# Mutating a minibinder against an archaeal ArsR-type protein

Target, an archaeal HTH arsR-type domain-containing protein: MDGDEIPPLDRVLSSSGRIRILTLLSKVEQLHLTEIAKRTDQNYSATERHLSDLSQAGIVEERDYGRVRVFKLNLNNDRAKLLHELILRWNHNQEAGPIQAQA

Starting binder, 91 residues: SLPVDKRKLREYMAAFRRMNPEISDRLLRLAGKVASEAIENDDDGDDVMEEHASELEGYSPKEVRLFKSAAYYVFVLLGFDVAYEVEKAAQ

This is the structural model for those sequences.
């Protein structure tokens, strides 16, 4: 363990597409790349680039299942754990959806 | 891409100003504009920031740092709101 190159949080959250990926991965154990792209409303190339950057930042890990690329939050990383908790709390506050329209 | 909820945009900008009353009105409005463009266009936040770099000419380094903090703050909160709606729509 060596902490010399931990990327700053603003680089982790620099894209709406990344925030959408992190939100999705907070609700599932793991998911393959094509499905991540579909559910986050992004093209495959953009999704792959975001996941590569998040993996380099240690926030996401890739699992190799042969022909499919699978990703999950790296909950052994303290920043990933904090992001996970934040996202869960954010979404809990919005659980009622539009019918309770809030602010 | 989903349109930005303007009421939430104004609320997040007002919250930032309450925490940072020294930010100028112009820089706060620019921060909100940059944040909403990044969301609406589904662009990289760094790229949108660079497109607006000329509008920061003449401001001190401290003012520029405060602007960037404001833009990031508003962007992240709007981003989580949009991410919730996108995931909800995809179920």
């Amino acid at each position: 363990m060596d902490g010399d190159e931990i990327p700053p949080l603003d680089r982790v959250l620099s894209s709406s597409g990344r925030i959408r990926i992190l939100t999705l991965l907070s609700k599932v154990e793991q998911l393959h790349l094509t499905e991540i792209a579909k559910r986050t409303d992004q093209n495959y190339s953009a999704t792959e680039r975001h996941l590569s950057d998040l993996s380099q930042a240690g926030i996401v890990e890739e699992r190799d299942y042969g022909r499919v690329r699978v990703f999950k939050l790296n909950l052994n990383n303290d920043r990933a754990k904090l992001l996970h908790e934040l996202i869960l709390r954010w979404n809990h506050n919005q659980e009622a959806g539009p019918i309770q329209a809030q602010a | 891409s989903l349109p930005v909820d303007k009421r939430k945009l104004r609320e997040y900008m007002a919250a930032f100003r309450r925490m940072n009353p020294e930010i100028s009105d112009r820089l706060l409005r620019l921060a909100g504009k940059v944040a909403s463009e990044a969301i609406e266009n589904d662009d990289d936040g760094d790229d949108v920031m660079e497109e607006h770099a000329s509008e920061l000419e003449g401001y001190s380094p401290k003012e520029v740092r405060l602007f960037k903090s404001a833009a990031y703050y508003v962007f992240v909160l709007l981003g989580f709101d949009v991410a919730y709606e996108v995931e909800k729509a995809a179920q």

The site is mostly helical, taking in the target's Asp10 to Lys27, Arg39 to Asp41, and Ile87 to Glu95. The binder meets it mainly through its fourth helix. All structures and outcomes here are computed, not measured. Each round mutates the working design, the best so far, and is compared with it.

## Round 1: Tyr12Ile and Leu77Lys

Q: Is the binder predicted to bind better or worse after Tyr12Ile and Leu77Lys?

A: Far worse. The binder's Leu77 packs against the target's Trp90, which Tyr12 only grazes, and the variant has no reliable pose. A charge beside that aromatic ring may be costly, but neither mutation is tested alone.

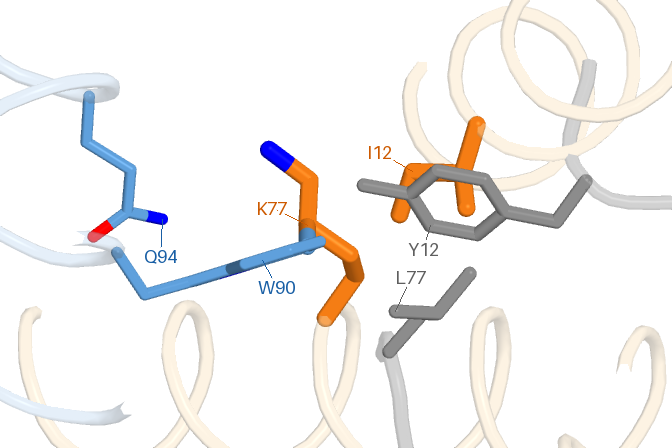
Leu77Lys and Tyr12Ile near the target's Trp90 and Gln94, with old side chains gray, new ones orange and target residues blue. Dashes in these pictures mark polar contacts in a single prediction; the text goes by what most predictions agree on, which may be fewer bonds.

## Round 2: Glu87Ile

Q: Would you expect Glu87Ile to loosen the binder's hold?

A: Yes, the modelled hold loosens. The binder's Glu87 forms a salt bridge with the target's Arg39 and rests against Lys27. Isoleucine cannot pair with either positive charge, which may explain why the variant cannot be placed confidently.

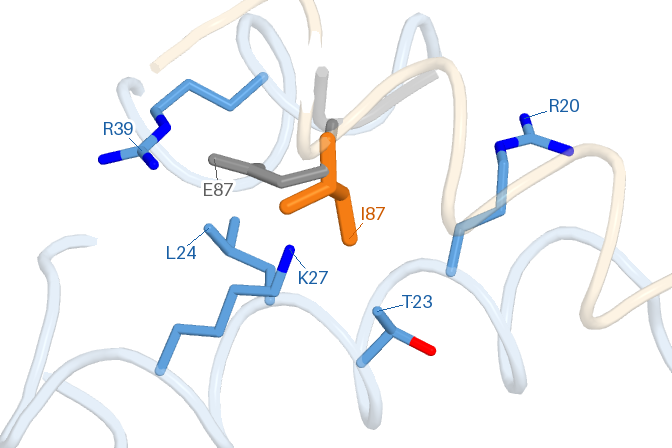
Glu87Ile, laid onto the earlier pose, with the target's Arg20, Thr23, Leu24, Lys27 and Arg39.

## Round 3: Asp81Val and Tyr84Arg

Q: Do Asp81Val and Tyr84Arg hurt predicted binding?

A: Yes, it suffers. The binder's Asp81 hydrogen-bonds to the target's Trp90 and Gln94, while Tyr84 lies against Asn91 and Gln94. Valine cannot make those side-chain bonds, and arginine lacks the ring. Either could matter, and the new pose is uncertain.

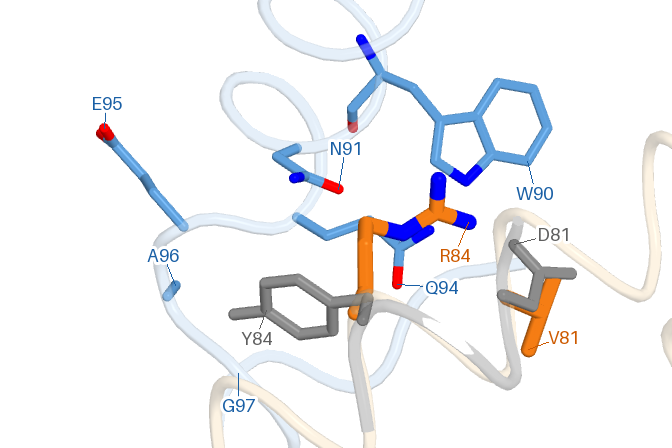
Asp81Val and Tyr84Arg, laid onto the earlier pose, near the target's Trp90, Asn91, Gln94 and Glu95.

## Round 4: Ala90Ser

Q: How does Ala90Ser compare with the working design in predicted affinity?

A: It falls short. The binder's Ala90 hardly reaches the target's Arg39, and the serine variant gives no dependable pose. The contacts do not explain the loss.

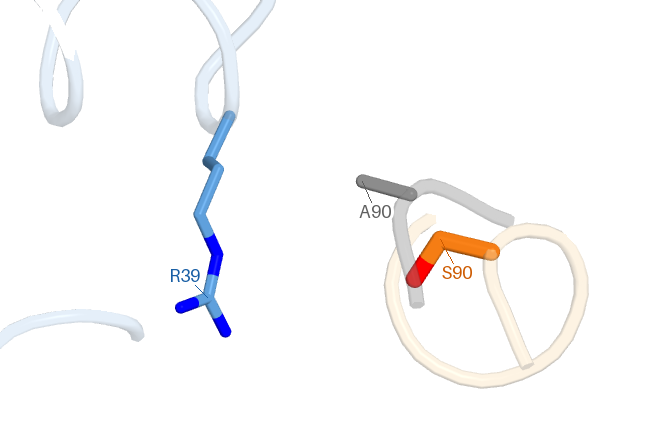
Ala90Ser, laid onto the earlier pose, beside the target's Arg39.

## Round 5: Gly79Ala

Q: Is predicted binding better or worse after Gly79Ala?

A: Better, and Ala79 is carried forward. Glycine scarcely touches the target's Ile19, whereas alanine packs against both Ser16 and Ile19. The methyl group probably fills a gap and may steady the helix. The binder's Glu87 also gains a salt bridge with the target's Lys27 and contact with Leu24, although its Tyr72 and Val76 ease away from the target's Leu13.

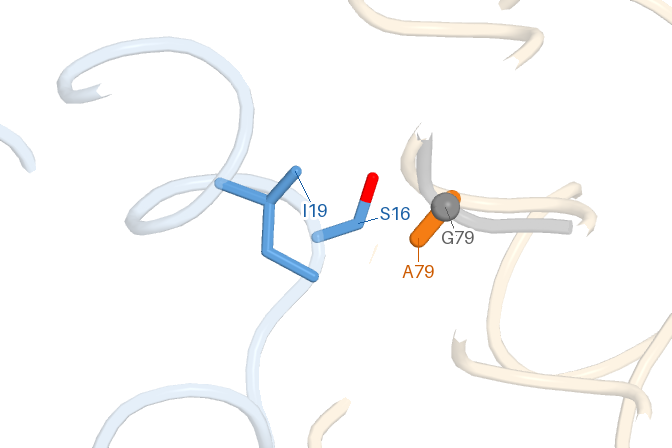
Gly79Ala beside the target's Ser16 and Ile19.

## Round 6: Phe80Leu

Q: Would you expect Phe80Leu to weaken the hold?

A: No, the computed hold is about the same, and Phe80 stays. Leucine keeps the target's Ile19 and Trp90 but loses Leu86 and Ile87, suggesting that this hydrophobic patch does not require a ring.

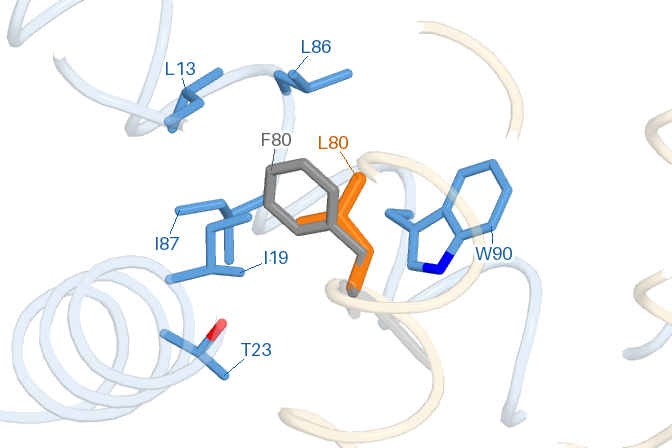
Phe80Leu among the target's Ile19, Leu86, Ile87 and Trp90.

## Round 7: Val76Met and Ala90Gln

Q: Do Val76Met and Ala90Gln harm predicted binding?

A: Yes, severely. Methionine packs against the target's Leu13, which valine only brushes, and glutamine rests on the target's Arg39, as alanine now does. The longer side chains may fit awkwardly, but the contacts reveal no culprit.

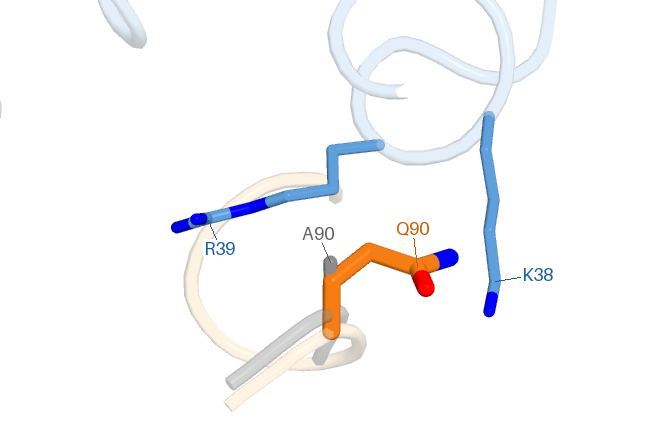
Ala90Gln beside the target's Lys38 and Arg39.

## Round 8: Gly45Leu

Q: How does Gly45Leu compare in predicted affinity?

A: It outperforms the working design and replaces it. In the binder's third helix, Gly45 makes only faint contact with the target's Ser14. Leucine packs against that serine and restores a backbone-to-backbone hydrogen bond seen in the starting design. The binder's Asp44 and Tyr72 also settle against it, apparently outweighing a lost hydrogen bond from the binder's Asp81 to the target's Trp90.

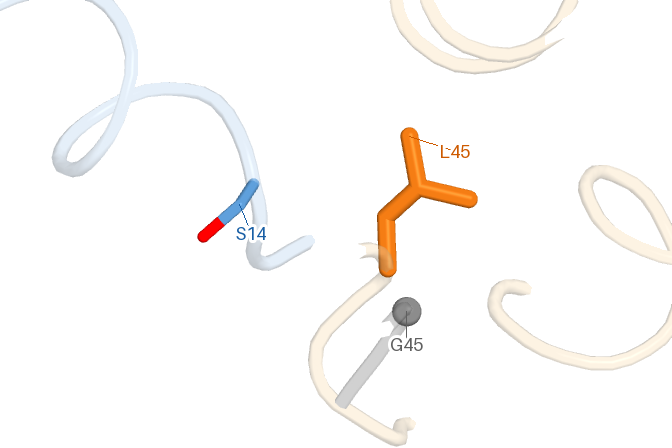
Gly45Leu beside the target's Ser14.

## Round 9: Phe75Trp

Q: Should the binder bind better or worse after Phe75Trp?

A: Much worse, the prediction says. The binder's Phe75 covers the target's Ser14, Ser15 and Ser16, and tryptophan adds Leu13 and Ile19. However, the binder's Asp44 loses its hydrogen bond to the target's Ser14 and its salt bridge with Arg18. The larger ring seems to gain packing at the expense of these polar links.

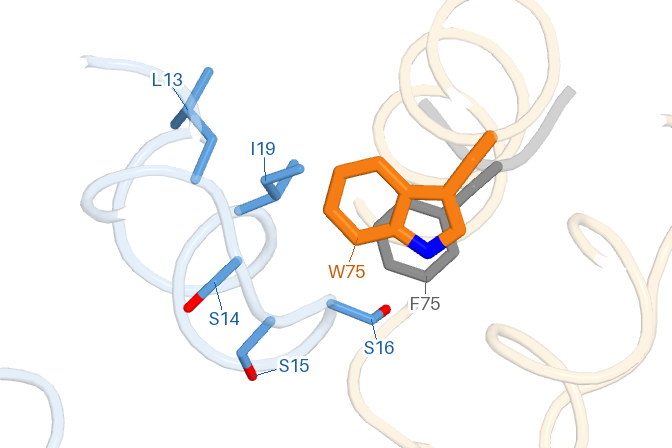
Phe75Trp against the target's Leu13 to Ser16 and Ile19.

## Round 10: Asp42Asn

Q: Would you expect Asp42Asn to loosen the hold?

A: Yes, it loosens in the model. From a binder loop, Asp42 hydrogen-bonds to the backbone of the target's Gly17 and forms a salt bridge with Arg20. Asparagine, similar in size but neutral, keeps neither, so the charge probably matters.

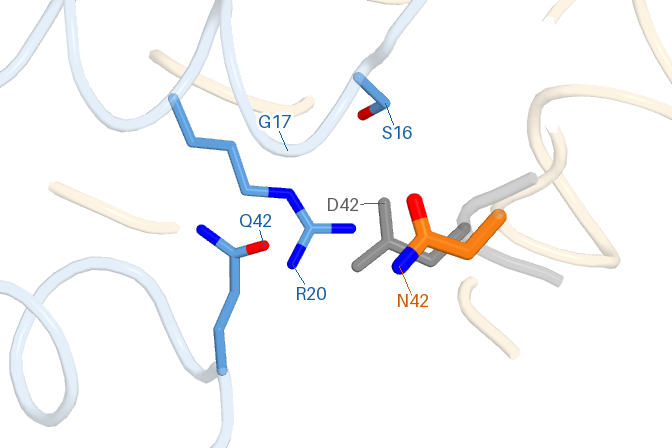
Asp42Asn near the target's Ser16, Gly17, Arg20 and Gln42.

## Round 11: Asp44Val

Q: Does Asp44Val hurt predicted binding?

A: Yes, badly. The binder's Asp44 hydrogen-bonds to the target's Ser14 and pairs with Arg18, while valine merely skims Ser14. Round 9 loses the same links, strengthening the inference that they anchor this loop.

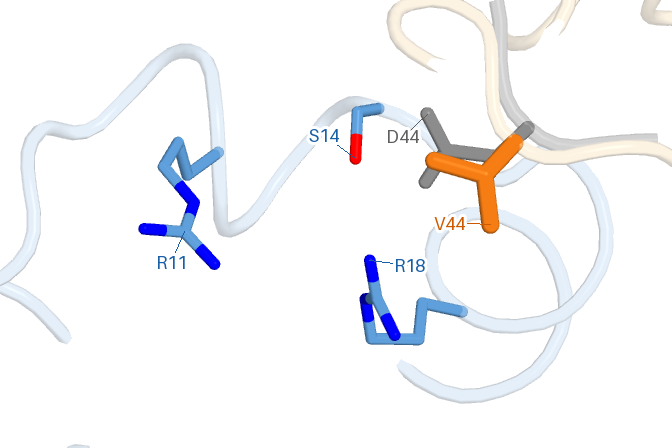
Asp44Val near the target's Arg11, Ser14 and Arg18.

## Round 12: Tyr12Leu and Asp42Glu

Q: How does the variant with Tyr12Leu and Asp42Glu compare in predicted affinity?

A: It falls short. Glutamate keeps the salt bridge with the target's Arg20 but loses the bond to Gly17, and the binder's fourth helix sheds some packing. Binder position 12 has little target contact with either residue. Aspartate's shorter reach may suit position 42, though this pair cannot establish that.

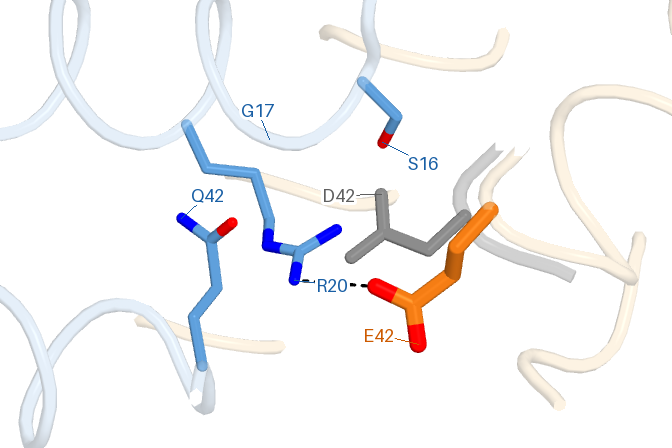
Asp42Glu near the target's Ser16, Gly17, Arg20 and Gln42.

## Round 13: Phe75His

Q: Is modelled binding better or worse after Phe75His?

A: Worse. Histidine gains a hydrogen bond to the backbone of the target's Leu13 and keeps Ser14 and Ser15, but loses Ser16. Taken with round 9, this suggests that phenylalanine's size and nonpolar face suit the spot.

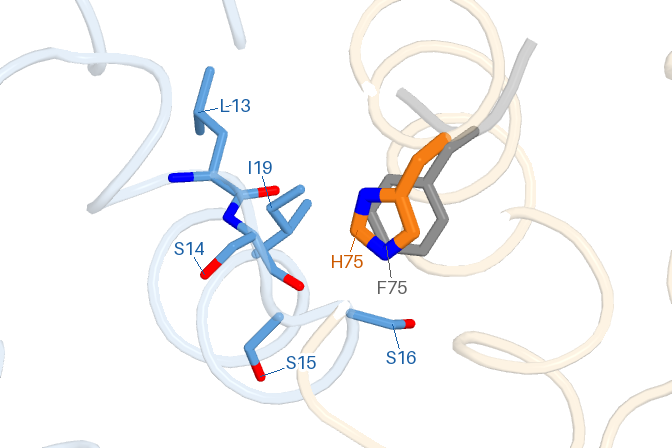
Phe75His against the target's Leu13 to Ser16 and Ile19.

## Round 14: Ala90Ser

Q: Would you expect Ala90Ser to loosen the current design's hold?

A: No, the predicted hold tightens, and Ser90 is kept. Serine retains alanine's packing on the target's Arg39 and adds a hydrogen bond to it. The same mutation loses in round 4, when alanine hardly reaches that arginine. The mutations adopted since may have brought the hydroxyl within range.

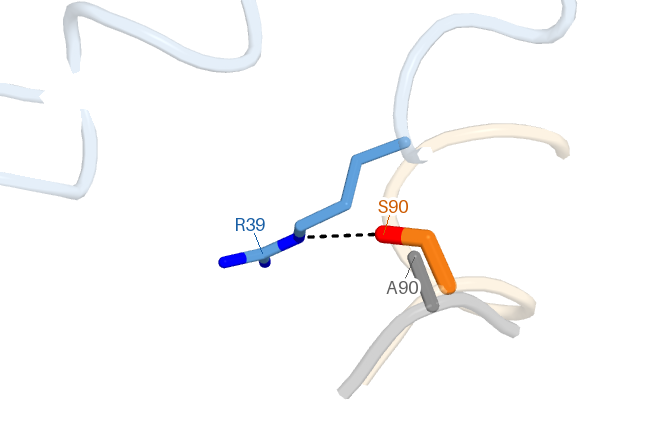
Ala90Ser beside the target's Arg39.

## Round 15: Tyr72Leu and Phe80Leu

Q: Do Tyr72Leu and Phe80Leu hurt predicted binding?

A: No, they help, and both are adopted. Binder position 72 trades contact with the target's Ser14 for Asp10, while Leu80 again keeps Ile19 and Trp90 and gives up Leu86 and Ile87. Phe80Leu alone is neutral in round 6, but the background has changed, so the gain belongs to the pair.

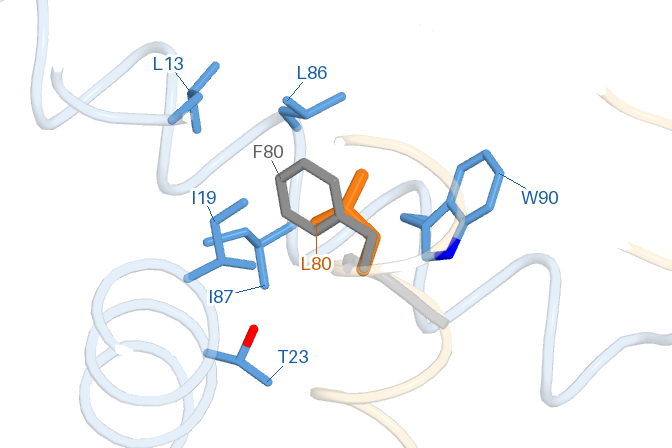
Phe80Leu among the target's Ile19, Leu86, Ile87 and Trp90.

## Round 16: Leu80Ile

Q: How does Leu80Ile compare in predicted affinity?

A: It falls short, so Leu80 stays. Isoleucine keeps the target's Trp90 but swaps Ile19 for Ile87. Despite some new packing elsewhere, the binder's Asp44 and Asp81 lose their links to the target's Arg18 and Trp90, respectively. Branching close to the backbone may shift how the helix sits.

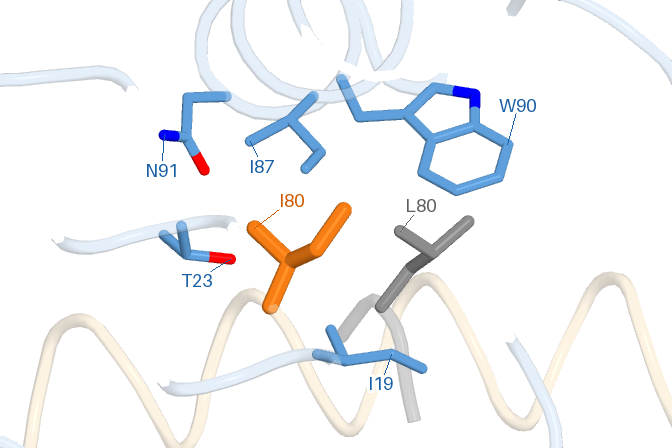
Leu80Ile among the target's Ile19, Thr23, Ile87, Trp90 and Asn91.

## The resulting design

The best design comes from round 15 and carries Gly45Leu, Tyr72Leu, Gly79Ala, Phe80Leu and Ala90Ser. It is predicted to bind far better than the start, with a confidently modelled interface.

Final binder: SLPVDKRKLREYMAAFRRMNPEISDRLLRLAGKVASEAIENDDDLDDVMEEHASELEGYSPKEVRLFKSAALYVFVLLALDVAYEVEKASQ

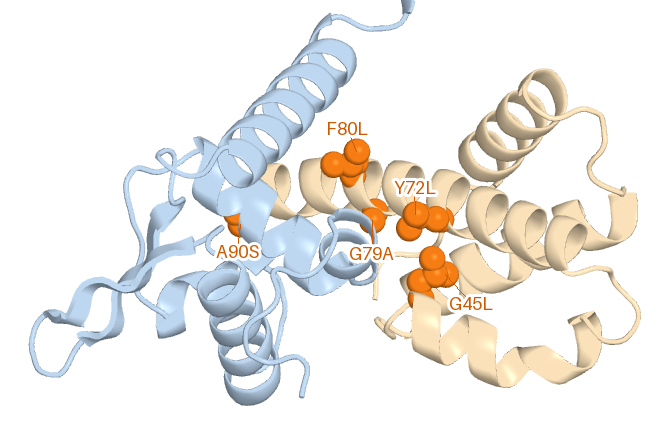
The whole final complex, with the target pale blue, the binder pale orange and changed side chains as orange spheres.

## What this target wants

The predictions favor a nonpolar center on the binder's fourth helix: Phe75 over the target's Ser14 to Ser16, a small Ala79 against Ile19, and leucine or phenylalanine at 80 spanning Ile19 and Trp90. The binder's Leu45 suits the target's Ser14. Leu72, Val76, Leu77, Asp81 and Tyr84 also line the binder's interface, though their support comes only from paired mutations.

Around that center, the predictions favor acidic side chains facing the target's positive charges: Asp42 for Arg20, Asp44 for Arg18, and Glu87 for Lys27 and Arg39. The binder's Ser90 helps once it can reach that last arginine.

They disfavor removing those acidic groups, placing tryptophan or histidine at binder position 75, and using isoleucine at 80. Extra packing appears to be a poor trade when it displaces the polar anchors.